A nanobody against the DUF6314 domain-containing protein from Actinomycetes

The site on this target posed a problem of mixed chemistry. Its strands displayed greasy side chains among long, positively charged ones, while a neighbouring loop carried a pair of acids. A binder had to cover the nonpolar surface without burying charges or backbone groups that lacked a partner.

Target sequence: MDRYGDEEPDPRTLLGRWGFSRTIDDRFAGDRKTVDGTITLSADGERVRWYEEGTLHLDGQDLPVTRTMFVEPRGDGWFVVFEDGHDFHPWTTGEQVQHLCGRDLYSGRIDVGDRPEPDAWTVRWDVAGPEKDYTMTTRLTGGR

Starting nanobody: EVQLVESGGGLVQAGGSLRLSCVASGIIGSINRMAWYRQPPGNERDWVATIFDGSPYYADSVKGRFTVSRDNAKNTLYLQMNSLEPEDTATYYCWDSQFYIWGQGTLVTVSS

All structures and effects on binding came from model predictions, and experiments might show something different. Residues were numbered sequentially along each chain, with no antibody numbering scheme. Each candidate carried one substitution and was compared with the reference, the best design up to that point.

Candidate 1. Changing W to F at position 95, in CDR3, was predicted to destabilize the complex greatly. The tryptophan had hydrogen-bonded to the backbone of target T66 and rested against target R67. The nanobody now docked differently, with phenylalanine against target K33 and L56. Phenylalanine lacks the indole NH, so the loss of that anchor, or of the larger ring, may have let the binder shift.

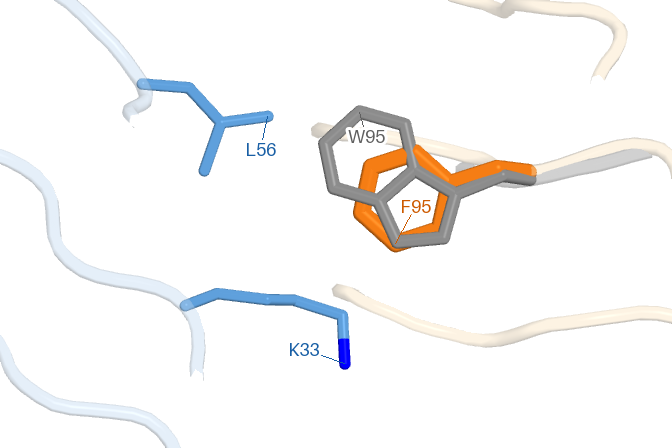
W to F at position 95 near target K33 and L56, with the old binder laid onto the new pose; the old side chain is gray, the new one orange and the target's residues blue. Dashes in these pictures mark polar contacts in a single prediction; the text goes by what most predictions agree on, which may be fewer bonds.

Candidate 2. With I to E at position 101, also in CDR3, the nanobody was predicted to bind far worse. Isoleucine had leaned on target L56, and the variant could not be placed reliably. A carboxylate against a leucine would probably give up water and find no polar partner in return.

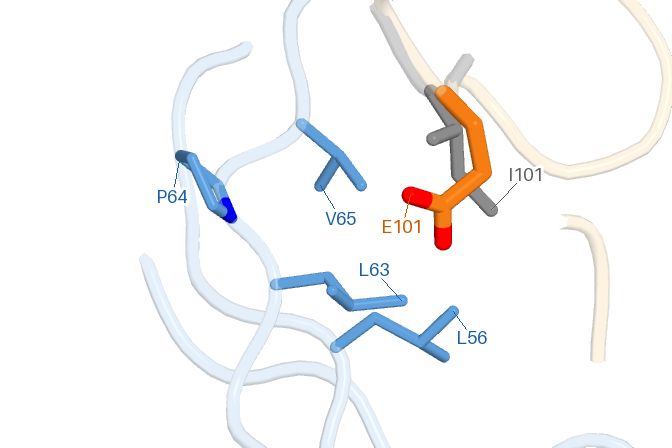
I to E at position 101, laid onto the earlier pose, near target L56, L63, P64 and V65.

Candidate 3. Substituting Y to A at position 100 gave what was expected to be a much weaker binder. This CDR3 tyrosine had paired its backbone with that of target T66, and both packed against and hydrogen-bonded to target R67. Alanine removed the ring and hydroxyl together, and no dependable binding mode emerged to show which loss mattered.

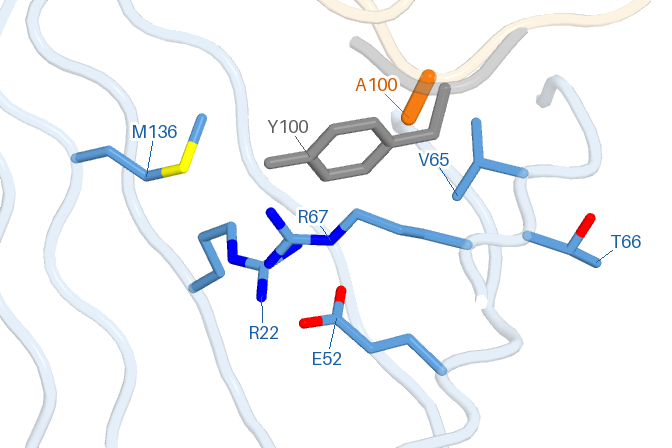
Y to A at position 100, laid onto the earlier pose, near target V65, T66 and R67.

Candidate 4. T to N at position 50, in CDR2, underperformed badly in silico. Asparagine kept the threonine's hydrogen bond to target D84, while binder V2 gained contact with target L58 and binder Y57 a hydrogen bond to target H86. These contacts did not explain the drop.

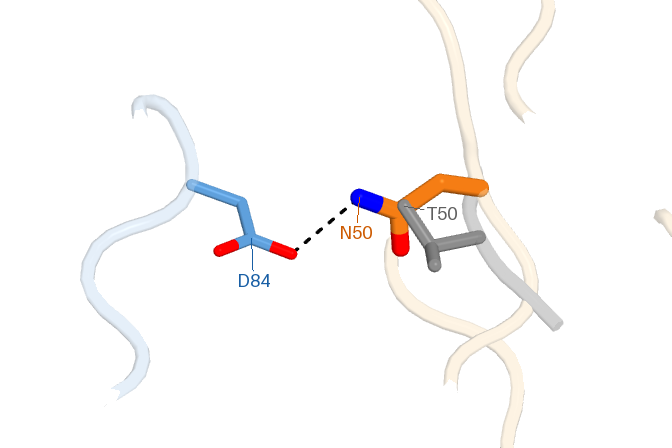
T to N at position 50, beside target D84.

Candidate 5. The substitution Y to F at position 100 was predicted to destabilize the complex severely. It removed only the hydroxyl, the likely partner in the hydrogen bond to target R67, yet the docking became uncertain. An aromatic ring alone was apparently not enough here.

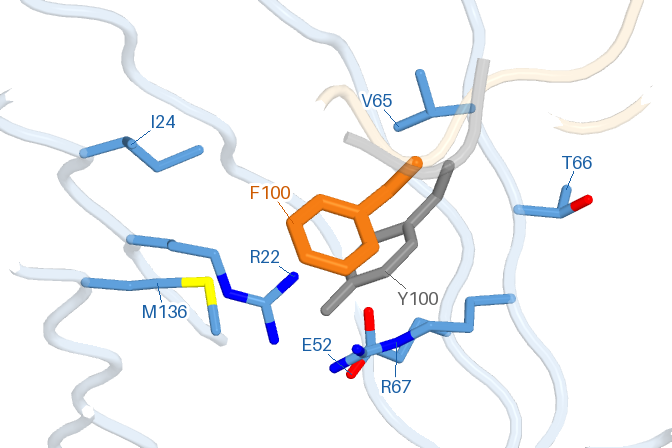
Y to F at position 100, near target R22, I24, T66 and R67.

Candidate 6. With Y to R at position 57, in CDR2, the design was predicted to bind better, and it became the reference. Tyrosine had simply rested on target H86. Arginine kept that contact, added a hydrogen bond to the histidine and also lay against target D84. A long, positively charged hydrogen-bond donor plausibly suited this acidic loop.

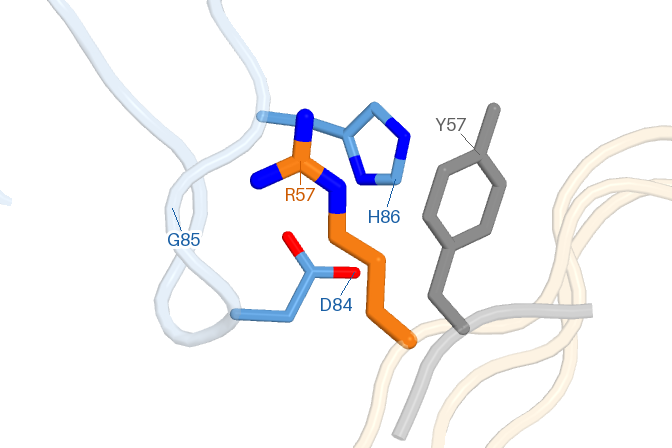
Y to R at position 57, beside target D84, G85 and H86.

Candidate 7. On this new background, Y to K at position 100 was predicted to bind far worse. The tyrosine's contacts with target T66 and R67 gave way to no trustworthy arrangement. Lysine would have brought a positive charge close to that arginine, and repulsion may have contributed, although uncharged replacements had also fared poorly.

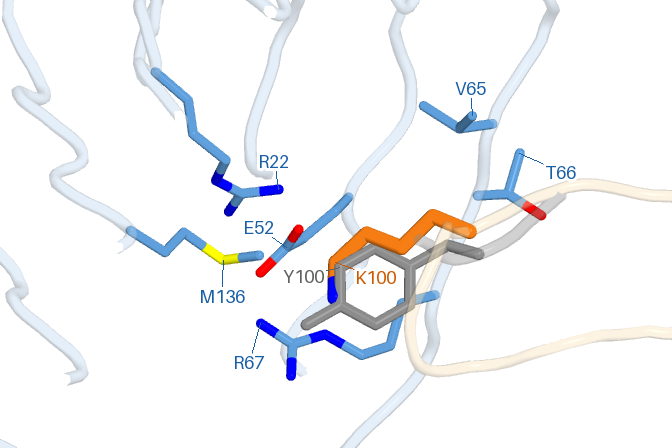
Y to K at position 100, laid onto the earlier pose, near target R22, E52, T66 and R67.

Candidate 8. N to D at position 32, in CDR1, left predicted binding about unchanged, so the reference stood. Asparagine had hydrogen-bonded to target D104, whereas aspartate held no lasting contact, as might be expected of one acid facing another. Binder F52 also came away from target H86. Neither contact seemed decisive.

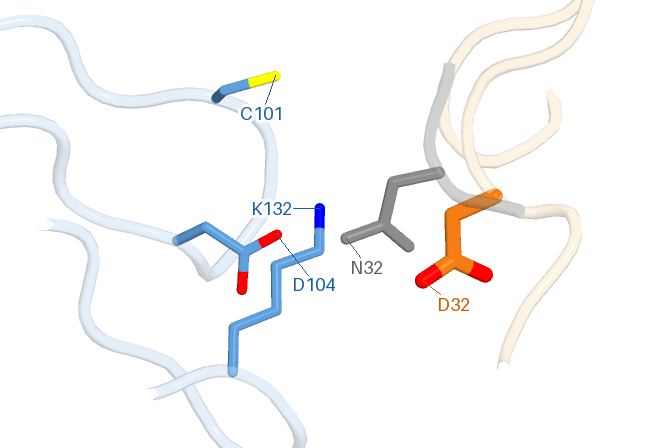
N to D at position 32, near target C101, D104 and K132.

Candidate 9. F to V at position 52, in CDR2, performed about as well as the reference in silico and was not kept. The ring had covered target H86 and C101, while the smaller valine only grazed C101. Binder V2 took over from E1 the backbone hydrogen bond to target Q61 and met target L63. Either the ring contributed little or those shifts offset its loss.

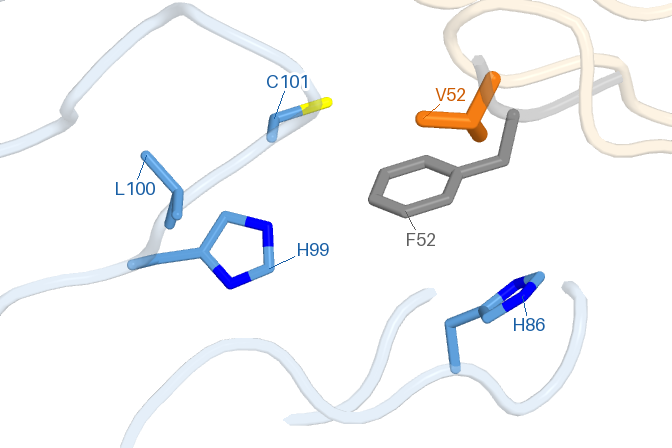
F to V at position 52, near target H86 and C101.

Candidate 10. After Q to Y at position 98, in CDR3, the nanobody was expected to be a weaker binder. Tyrosine sat against target Y134, as glutamine had, and added a hydrogen bond to target D26. Binder V2 again replaced E1 at target Q61, and it reached target L58. The contacts offered no clear cause for the decline.

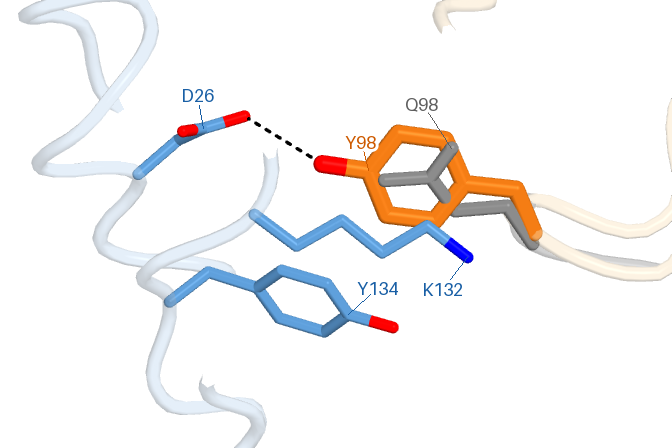
Q to Y at position 98, near target D26, K132 and Y134.

Candidate 11. T to R at position 50 was predicted to destabilize the complex heavily. Threonine had nestled against target D84 and hydrogen-bonded to it, but the arginine variant had no convincing placement. Although the charge looked complementary, this result and the asparagine one together suggested a tight spot that suited threonine's compact shape.

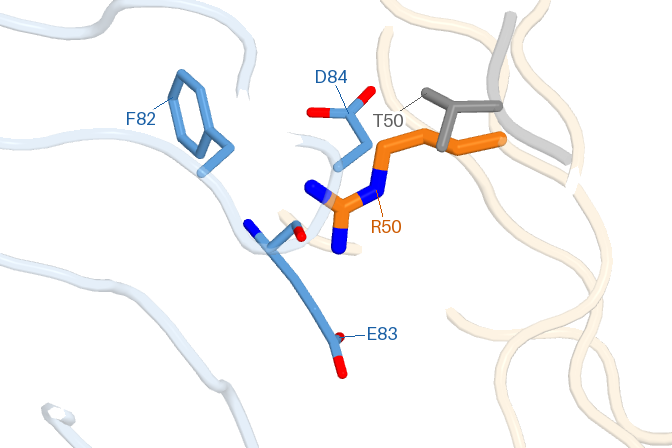
T to R at position 50, near target F82, E83 and D84.

Candidate 12. Y to V at position 100 underperformed by a wide margin in silico. Valine preserved the backbone pairing with target T66 and touched target V65 and R67, but lost the hydrogen bond to R67. Elsewhere, binder V2 met target L58, binder N32 met target C101, and binder E1 traded its hydrogen bond to target Q61 for simple packing. The contacts alone did not account for so large a fall.

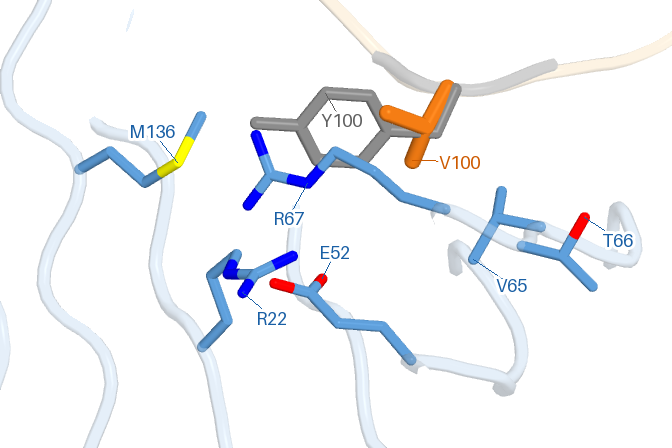
Y to V at position 100, near target V65, T66 and R67.

Candidate 13. With Y to N at position 100, the design was expected to be a far weaker binder. An amide could in principle accept a hydrogen bond from target R67, as tyrosine had, but no reliable complex was modelled. The short polar side chain may have covered too little of the surface there.

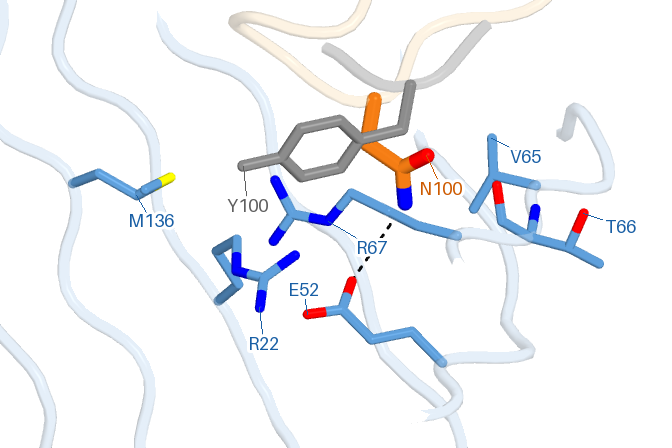
Y to N at position 100, near target R22, T66 and R67.

Candidate 14. S to M at position 30, in CDR1, was predicted to bind about equally well and was not carried forward. Serine had only brushed target E131 and K132. Methionine lay against E131, and its backbone hydrogen-bonded to K132. Binder V2 engaged target L58, Q61 and L63, but binder E1 let go of Q61, and binder I27 left target K33 and L58. The gains and losses may have cancelled.

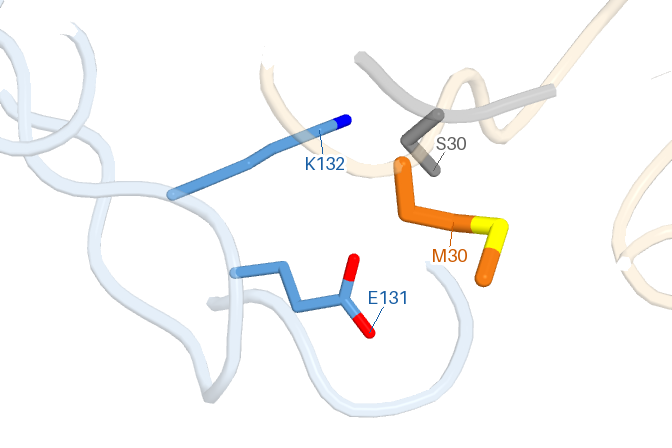
S to M at position 30, beside target E131 and K132.

Candidate 15. Y to L at position 100 was predicted to stabilize the complex, and this design became the reference. Leucine gave up the hydrogen bond to target R67, but kept the backbone pairing with target T66 and packed against target V65 and R67. Binder V2 settled on target L58, Q61 and L63, while binder I27 left target K33 and L58, and binder F99 left target I24. Valine had touched the same residues as leucine with a far poorer result, so the difference probably lay in leucine's reach and shape.

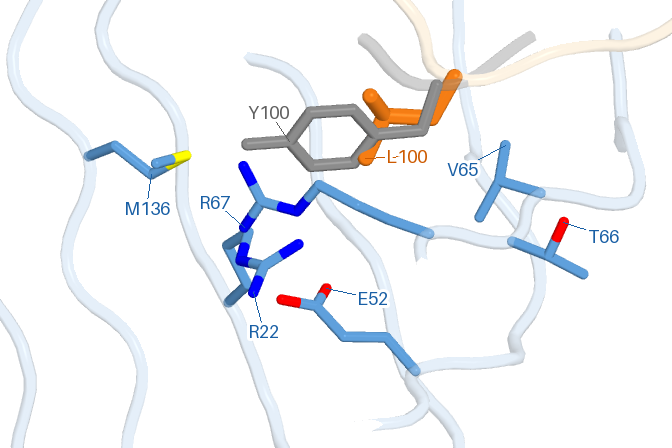
Y to L at position 100, near target V65, T66 and R67.

Candidate 16. Against the new reference, I to T at position 31, in CDR1, was predicted to bind worse. Isoleucine had made no persistent target contact, and threonine only skimmed target K132. However, neighbouring binder S30 lost its backbone hydrogen bond with target E131. The isoleucine may have helped indirectly, by holding the loop in shape.

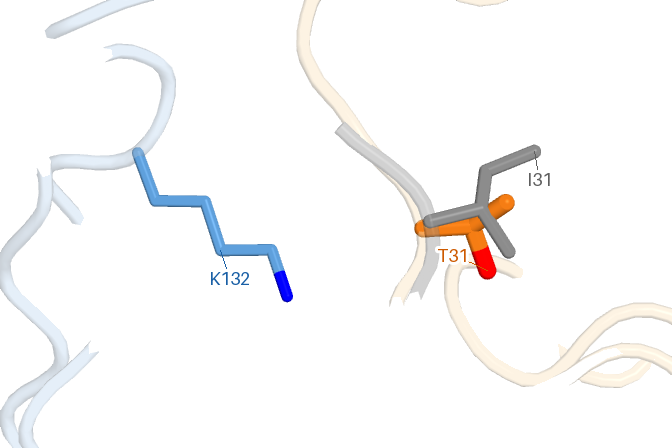
I to T at position 31, near target K132.

Candidate 17. Q to Y at position 98, now combined with L100, underperformed in silico once more. Glutamine had been in only glancing contact with target K132 and Y134. Tyrosine packed on Y134 and hydrogen-bonded to target D26, and binder R57 gained contact with target D84, but binder S30 lost its backbone bond with target E131. On both backgrounds, the added hydrogen bond had brought no net predicted benefit.

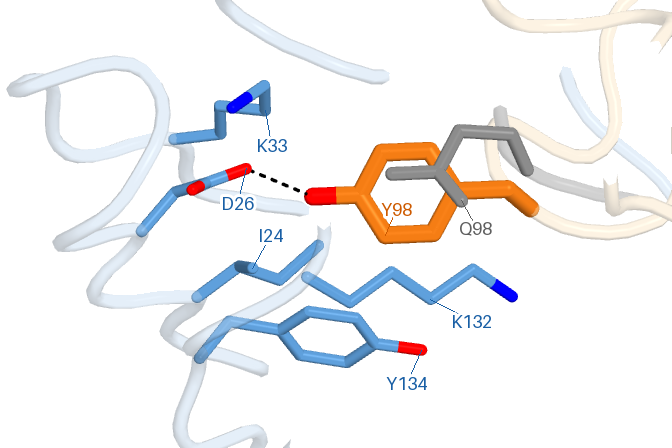
Q to Y at position 98, near target D26, K33, K132 and Y134.

Candidate 18. L to G at position 100 was predicted to destabilize the complex. Glycine retained the backbone pairing with target T66, but had no side chain to cover target V65 and R67, which probably contributed. Binder V2 lost its hold on target L58, Q61 and L63, while binder Q3, I27 and Q98 picked up target L63, L58 and K132, respectively. The contacts did not explain why glycine kept a defined pose when alanine, on an earlier background, had not.

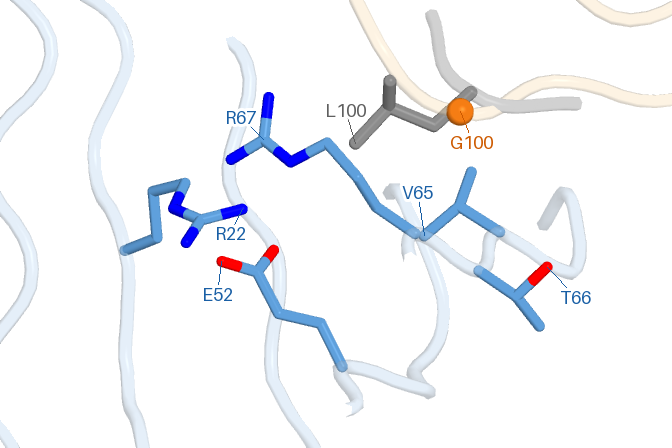
L to G at position 100, near target V65, T66 and R67.

The best design overall was candidate 15, carrying Y to R at position 57 and Y to L at position 100. It was predicted to bind far better than the starting nanobody, with a confidently modelled interface.

Final nanobody: EVQLVESGGGLVQAGGSLRLSCVASGIIGSINRMAWYRQPPGNERDWVATIFDGSPRYADSVKGRFTVSRDNAKNTLYLQMNSLEPEDTATYYCWDSQFLIWGQGTLVTVSS

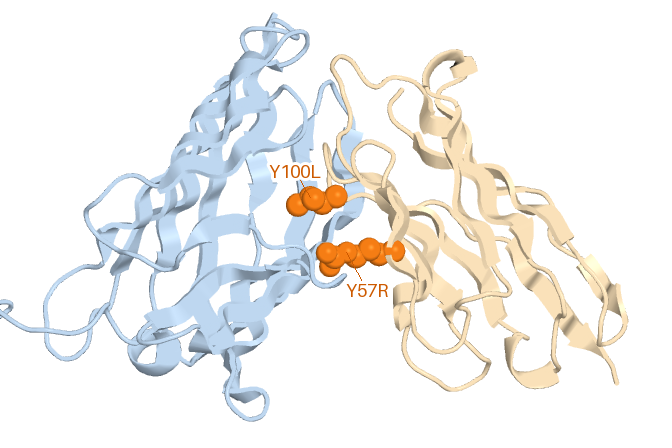
The whole final complex, with the target pale blue, the binder pale orange and the side chains that differ from the start as orange spheres.

Along the target's strand from L63 to R67, the predictions favored backbone pairing supported by well-fitted hydrophobic side chains. Binder W95 and L100 hydrogen-bonded to the backbone of target T66 and packed on target R67, and binder W102 also hydrogen-bonded to T66. Position 100 was demanding: leucine did best, tyrosine was workable, and neither hydrophobicity nor size alone predicted the result. Nonpolar binder V2, F99 and I101 covered the patch formed by target L56, L58 and L63.

At the target's loop from E83 to H86, the predictions favored hydrogen-bond donors of the right size. These were compact threonine at binder position 50 and long arginine at 57, which in the final model bonded to target H86 and the backbone of D84 and G85. Binder R33 formed a salt bridge with target D84 and binder Y37 bonded to target E83, though neither was varied.

Binder positions 30, 32 and 52 tolerated the substitutions tried. The predictions argued against phenylalanine at 95, an acid at 101, asparagine or arginine at 50, threonine at 31, tyrosine at 98, and glycine, alanine, valine, phenylalanine, asparagine or lysine at 100.